# A minibinder against a Thermotoga DeoR family transcriptional regulator

The surface covered by the binder on this DeoR family transcriptional regulator from Thermotoga comprised a largely nonpolar helical face, the exposed edge of a neighboring β-strand, and flanking loops bearing aromatic and charged side chains. The 63-residue minibinder laid its first helix across the helical face and loops, and paired a short strand with the strand edge.

Target sequence: MKEERLKEILDIVDRNGFISMKDLQEQLGVSMITVRRDVAELVKRNLVKKVHGGIRKVNYFEKETDFMKRLSINREAKEKIAQLALNFVEDGDIIFLDASTTAHIFAKHLASSQKSVHVITNNLLTAMELSKNSDISVVLLTGKVNPENLAVEGSLTIECGKKFSVKKAFVSCRGVTAEEGTYEINTMEMGIKGIFVERAEEIFVLADFSKIGKRSLAHLIPAEKIDHLITDRKPPENQYEIFREKGVEIVY

Starting binder sequence: SKKAVFQAYLLLVLEGVEELEKKGKKGLIVPAAVYDPNDSSDESDEEVLEKTKKFIDAQVKAN

Structure prediction before any mutation:
Amino acid sequence: MKEERLKEILDIVDRNGFISMKDLQEQLGVSMITVRRDVAELVKRNLVKKVHGGIRKVNYFEKETDFMKRLSINREAKEKIAQLALNFVEDGDIIFLDASTTAHIFAKHLASSQKSVHVITNNLLTAMELSKNSDISVVLLTGKVNPENLAVEGSLTIECGKKFSVKKAFVSCRGVTAEEGTYEINTMEMGIKGIFVERAEEIFVLADFSKIGKRSLAHLIPAEKIDHLITDRKPPENQYEIFREKGVEIVY
Amino acid sequence: SKKAVFQAYLLLVLEGVEELEKKGKKGLIVPAAVYDPNDSSDESDEEVLEKTKKFIDAQVKAN
């Protein structure tokens, strides 16, 4: 269907940053006339930019940030995690998404879905992606914008976050162990994640396989508080067993 | 539309962040923003964007 093909084009452009019209035709298996029509529609919707010889993703910030670089790292794993997480979203849900690249990719899938939800986030690019779907309400928290990840942060962000209650919190981590739980390295993110994890009915940790069994600077979420660990591969057996003993549902 | 106003707001913020970065200054402070397709707010779209632009421009000038 046309809308499914448009979503596929967006996925290709998002993963590659740029694609030529010819390569797009080859990947889609359609006529060049169809490709040009689809691209024109996406440009009209401000979802891609037409450039010499092809299309590129819309860049809302000219400097390449650390966030933008991390979007391509472990991208296949993040895509799988996003698809799995989408199955847990129900119409009417009130959700927190953290400022991670994994949560951002999940937001892209959510925005492309037919789900009707309310989302609170502290990431500018994630808020922009969610706004593309008129069935999604979006709250962007107040605060000071960190130009490296385009997230709002600081004490104002924490105080703003305290005004909200969410049913489901989807958060990343720097590492997670079955013995202790999640770890962070960015202490500015710990404050806002902590507020929403404390207030959520269900806690979803989005962590690719490389983060399982890893410790980092600071502990945030005790393992027994994690409701769902969503990952791209089955964790090592020793971690898997301990997570399950603590009541964590492992989704892969 | 409220969707377009929210998107325009986000674009203004991103432009302001980039402008401060070019001056070697710290990140922009922004108010909370809400996109709710069911909200029937009385404030006009143009007023929201004008207030946002003035708030951003003041911070850029001050630094």

All structures and outcomes described here were computed, and none was verified by experiment. Each mutant was made from, and compared with, the current lead, meaning the best design up to that point. Mutations always refer to the binder.

## The first helix

The complex between the target and the K3→N mutant was predicted to be about as tight as the starting complex. Binder K3 had rested against target K132 and hydrogen-bonded to its backbone, whereas asparagine bonded to the backbone of target S131. One polar contact apparently substituted for another, and the starting design remained the lead.

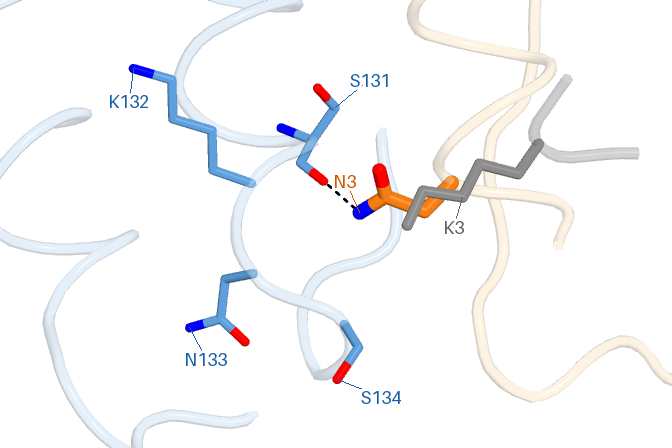
K3→N beside target S131 to S134, with the old side chain in gray, the new one in orange and target residues in blue. Only one of the repeated predictions is pictured each time, with dashes for its possible hydrogen bonds; only those that persist from model to model count as bonds in the text.

The predicted outcome of L12→R for engagement of the target was an improvement. Neither side chain made a lasting target contact, although binder L14 gained one with target L125. Arginine may have suited a position away from the interface better than leucine, but the contacts offered no direct explanation. The mutation was carried forward.

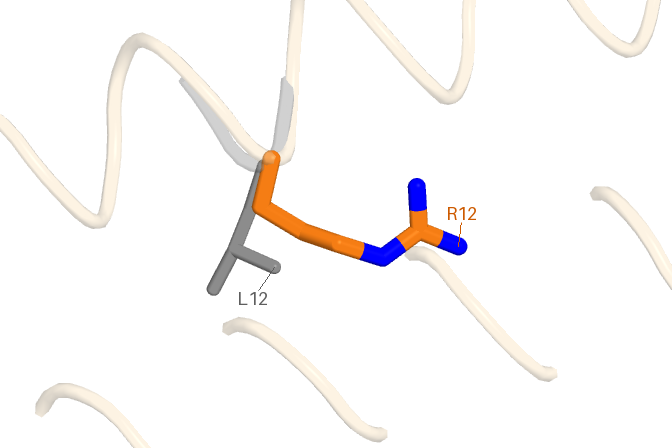
L12→R, with no target residue near enough to be drawn.

With E18→D, the modelled binder gripped the target about as well as the current lead. Binder E18 had lain against target F61 and E62 and bonded to the backbone of E62 and K63, at the price of approaching the like charge of E62. The shorter aspartate kept only the F61 contact, and the salt bridge from binder E21 to target K63 also lapsed. Reduced repulsion may have offset these losses. Glutamate was retained.

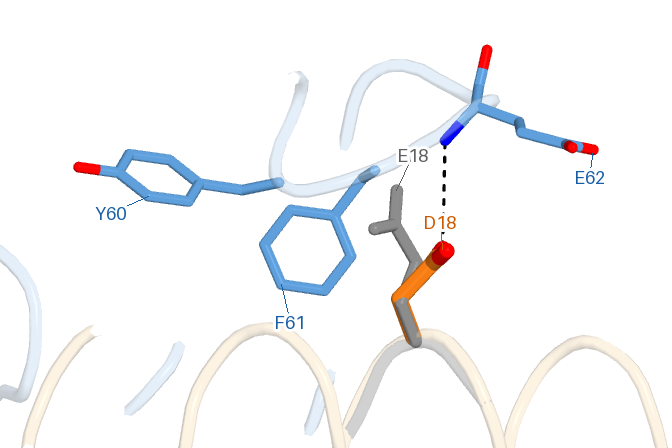
E18→D near target Y60, F61 and E62, with the old binder superimposed on the new pose.

What E18→P did, in essence, was sharply reduce predicted binding. Proline kept none of the glutamate's contacts, and binder L11 and V17 parted from target Y60 and F61, respectively. Since aspartate had given up the same hydrogen bonds without penalty, the likelier cause was distortion of the helix by proline, which lacks a backbone amide hydrogen. The mutant was discarded.

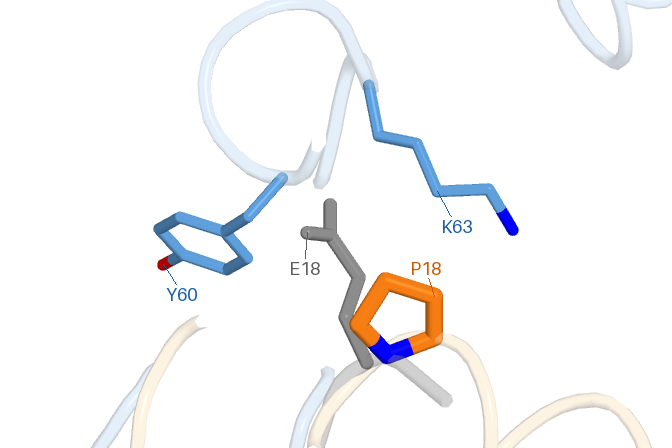
E18→P near target Y60 and K63, with the old binder superimposed on the new pose.

## The loop beyond the paired strand

In the P37→A mutant, the computed interaction with the target was preserved. Binder P37 had sat against target S134, I136 and S137, while alanine met target D135 and formed a hydrogen bond from its backbone to S137. Nearby, binder Y35 exchanged its packing against target S131 and V138 for contacts with S134. This region seemed able to adopt comparable arrangements, and the lead was unchanged.

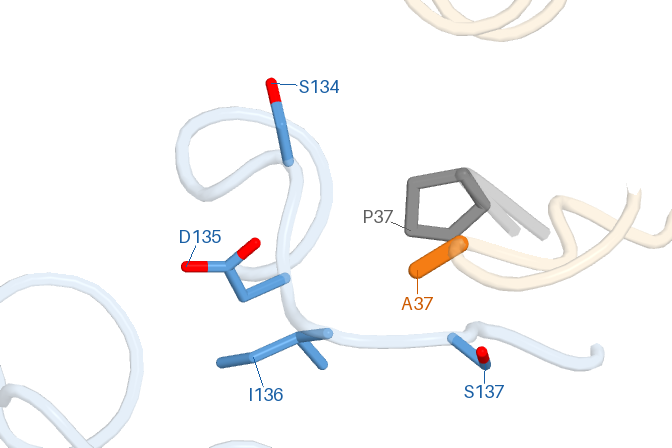
P37→A alongside target S134, D135, I136 and S137.

## The helical face and its flanking loops

The F6→A/L10→F mutant was expected to show weaker binding than the current lead. In the first helix, binder F6 had covered target S131 and V138, but alanine only grazed S131. Phenylalanine at binder position 10 kept the leucine's contacts with target A127 and M128 and added L124, S131 and L140. Moving the aromatic ring one helical turn was thus an unfavorable trade, although this mutant could not apportion the loss. Neither mutation was kept.

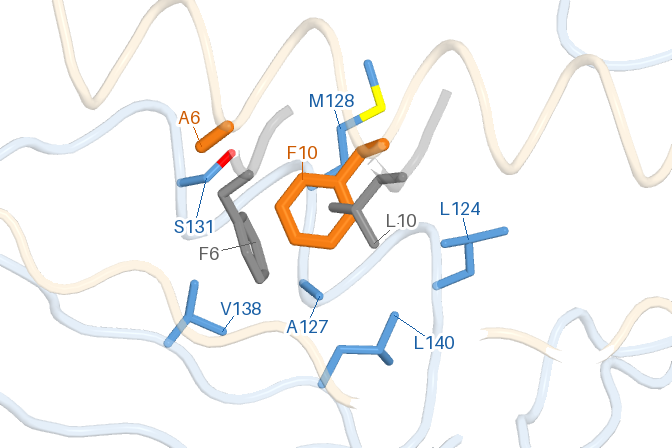
F6→A/L10→F among target L124, A127, M128, S131, V138 and L140.

The complex between the target and the V13→W mutant was predicted to be far less tight than that of the current lead. Binder V13 had fitted against target L124, but the mutant could not be placed reliably, so its contacts were uncertain. The indole was plausibly too large for the space valine occupied, and valine stayed.

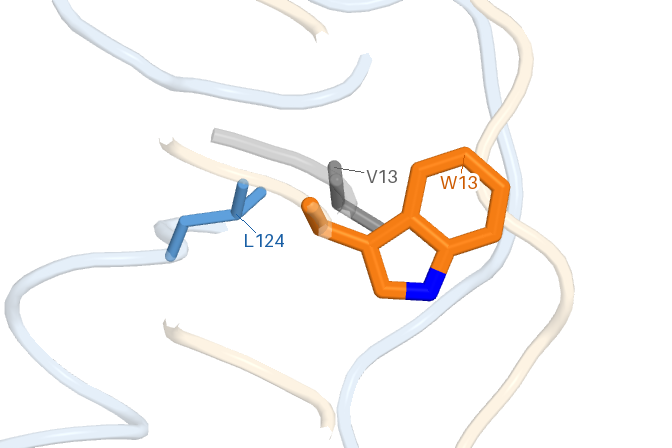
V13→W next to target L124.

For modelled engagement of the target, the outcome of E21→R was an improvement. Binder E21 had formed a salt bridge with target K63 and touched P147, but lay near the negative charge of target E148. Arginine paired with E148, bonded to the backbone of target K63 and E64, and leaned on T65. Turning a repulsion into an attraction, with a side chain long enough to span two loops, probably accounted for the gain. This mutant became the lead.

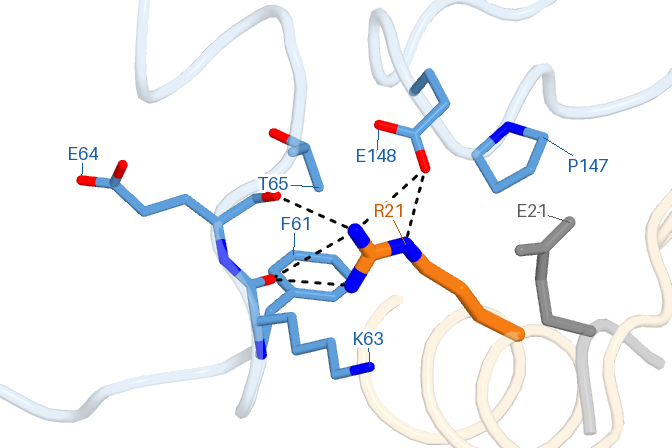
E21→R amid target F61, K63, E64, T65, P147 and E148.

With L14→E, the binder was predicted to grip the target far worse. Binder L14 had nestled among target Y60, F61, L124 and L125. Glutamate stayed against the aromatic pair, reached target N59 and bonded to the Y60 backbone, but left both leucines. Binder L11 also lost target N46 and Y60. A hydrogen bond presumably could not repay the cost of placing a charge in this hydrophobic cluster, and the mutation was dropped.

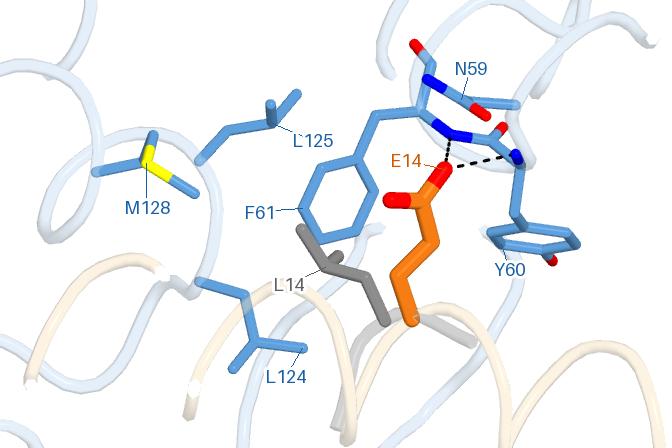
L14→E with target N59, Y60, F61, L124, L125 and M128.

The basic effect of R21→L was to reduce computed binding. Leucine lay against target F61 and P147 but could reproduce neither the arginine's salt bridge to target E148 nor its hydrogen bonds to the loop backbone. Nonpolar contact appeared to be worth less here than those polar links, so arginine was kept.

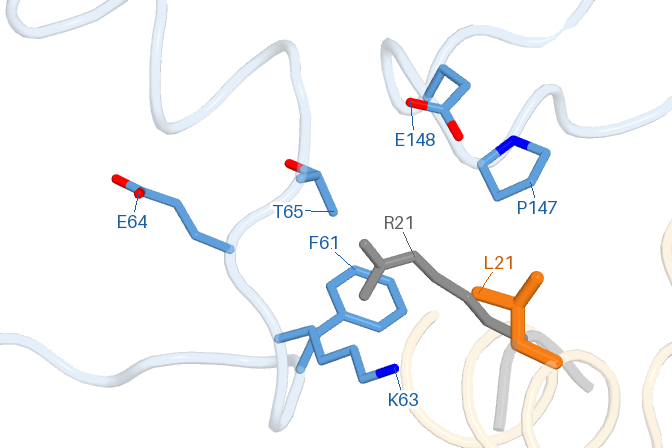
R21→L amid target F61, K63, E64, T65, P147 and E148.

In the V13→W mutant, now made on the lead carrying R21, the predicted interaction with the target was greatly weakened. Despite its size, tryptophan only brushed target L124, the valine's packing partner. Binder L11 also lost target M128, and binder A32 lost target T142. This suggested that excess bulk at position 13 disturbed the seating of the binder, and the lead stood.

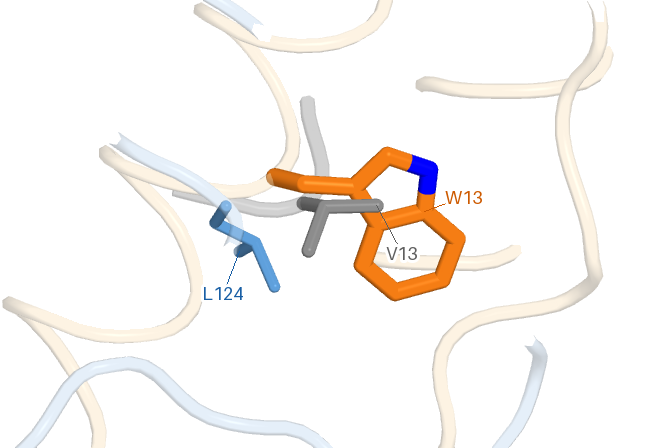
V13→W and target L124.

## The rim and positions away from the interface

The G16→A/D36→A mutant was expected to show stronger binding than the current lead. Binder position 16, in the first helix, had no persistent target contact before or after. In the loop, binder D36 had rested on target S137, which alanine scarcely reached. Elsewhere, binder Q7 and Y35 regained packing against target M128 and S131, respectively, while binder V34 left target V139. Alanine generally stabilizes a helix relative to glycine, but neither mutation was tested alone, so neither could be credited. Both were carried forward.

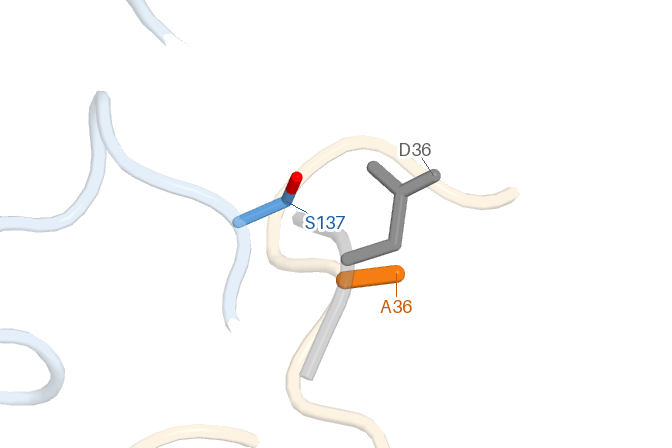
D36→A beside target S137.

The complex between the target and the T52→Y mutant was computed to be tighter than that of the current lead. Position 52 lay in the binder's second helix, where neither residue engaged the target steadily. Binder V30 regained contact with target V152, but how the tyrosine helped was not evident from the contacts. The mutation was adopted.

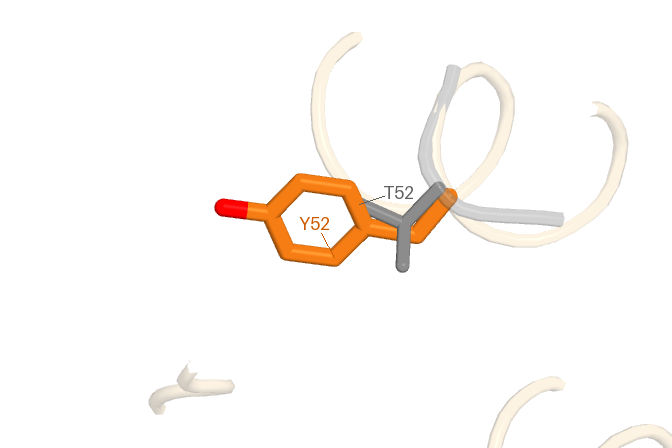
T52→Y, with no target residue within drawing range.

The outcome of K3→N on this newer lead was essentially no change in predicted engagement. Asparagine replaced the lysine's hydrogen bond to the target K132 backbone with bonds to target R45 and the S131 backbone, and touched S134. As before, the start of the binder helix seemed to accept alternative polar partners. Lysine was retained.

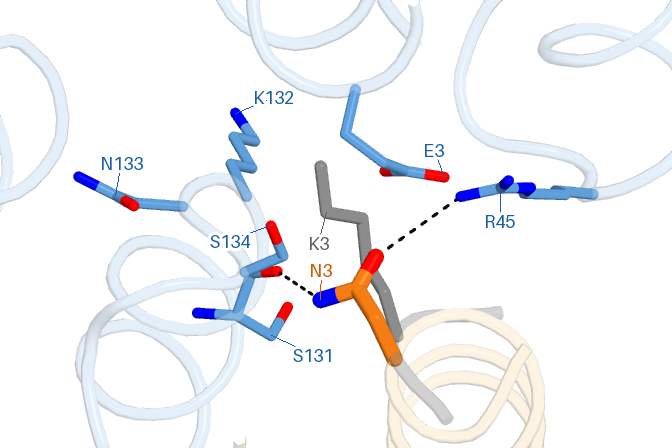
K3→N with target E3, R45 and S131 to S134.

## The surface between the target's helix, strand and loops

With F6→S, the modelled binder gripped the target far worse. Serine made no stable contact where the ring had covered target S131 and V138, and binder Q7 lost its hydrogen bond to S131. The earlier mutant containing F6→A had suffered less, albeit alongside L10→F and on another lead. Serine's polarity and lower helix propensity may therefore have mattered in addition to the missing ring. The mutation was rejected.

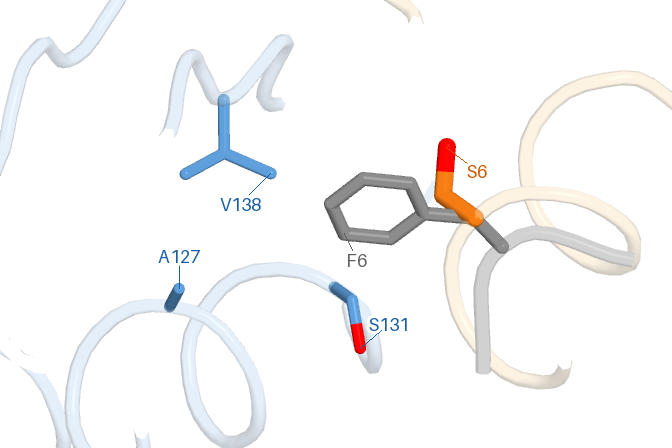
F6→S facing target A127, S131 and V138.

What L10→F did on its own was reduce predicted binding. Phenylalanine preserved the leucine's contacts with target A127 and M128 and added L124, while binder Q7 traded its packing against M128 for a hydrogen bond to that residue's backbone. The rigid ring probably fitted between the helices less well than leucine, despite reaching further, and may also have contributed to the loss with F6→A/L10→F. Leucine stayed.

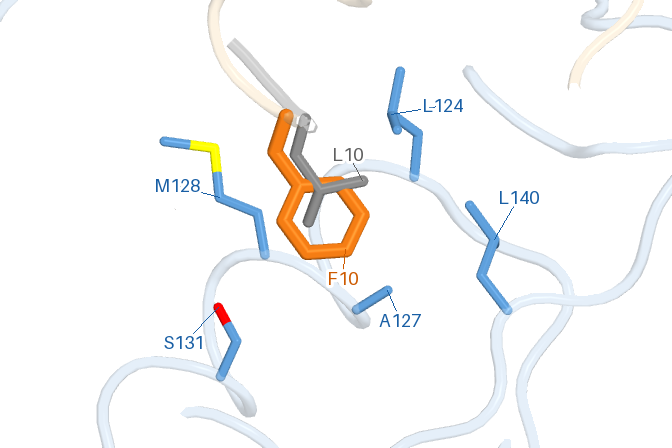
L10→F against target L124, A127, M128, S131 and L140.

The R21→V/Y35→N mutant was expected to bind more weakly than the current lead. Valine kept only target P147 of the arginine's partners, forfeiting the salt bridge and hydrogen bonds. In the binder strand, asparagine maintained the backbone pairing with target V138 but lost the tyrosine's packing against S131 and V138. The loss was consistent with the result for R21→L, although either mutation could have contributed. Neither was kept.

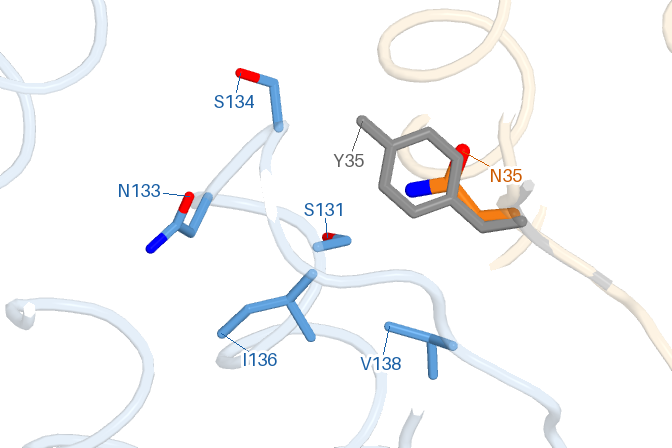
Y35→N near target S131, N133, S134, I136 and V138.

## The interface as a whole

The best design carried L12→R/G16→A/E21→R/D36→A/T52→Y. It was predicted to bind far better than the starting design, and its interface was modelled with confidence.

Final binder sequence: SKKAVFQAYLLRVLEAVEELRKKGKKGLIVPAAVYAPNDSSDESDEEVLEKYKKFIDAQVKAN

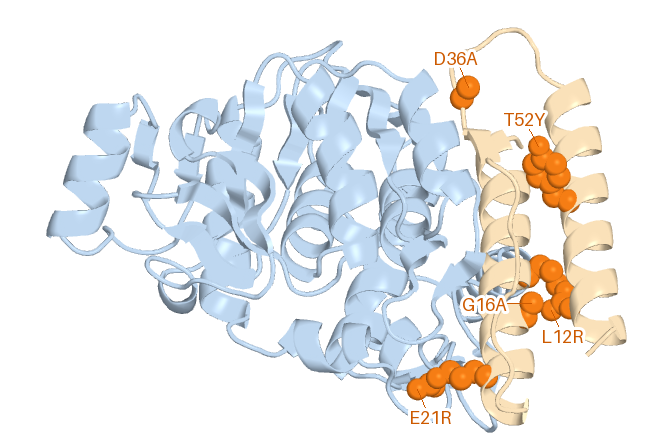
The final complex, with the target in pale blue, the binder in pale orange and side chains that differ from the start as orange spheres.

The predictions favored an unbroken helix presenting closely fitted nonpolar side chains. These were phenylalanine at binder position 6 over target S131 and V138, leucine at 10 on target A127 and M128, a compact valine at 13 on target L124, and leucine at 14 among target Y60, F61, L124 and L125. Further along, they favored arginine at binder position 21, pairing with target E148 and the backbone of K63 and E64. Beside the helix, binder L28, V30, A33 and Y35 made main-chain hydrogen bonds to target V145, G143, L140 and V138, respectively, although the value of this pairing was not tested separately.

Binder positions 3, 18 and 37 tolerated asparagine, aspartate and alanine, respectively, and the gains at 12 and 52 indicated that positions outside the interface were worth varying. The changes to avoid, according to the predictions, were proline at 18, a negative charge at 14, a bulky aromatic at 13 and serine at 6, followed by phenylalanine at 10 and a nonpolar replacement for the arginine at 21.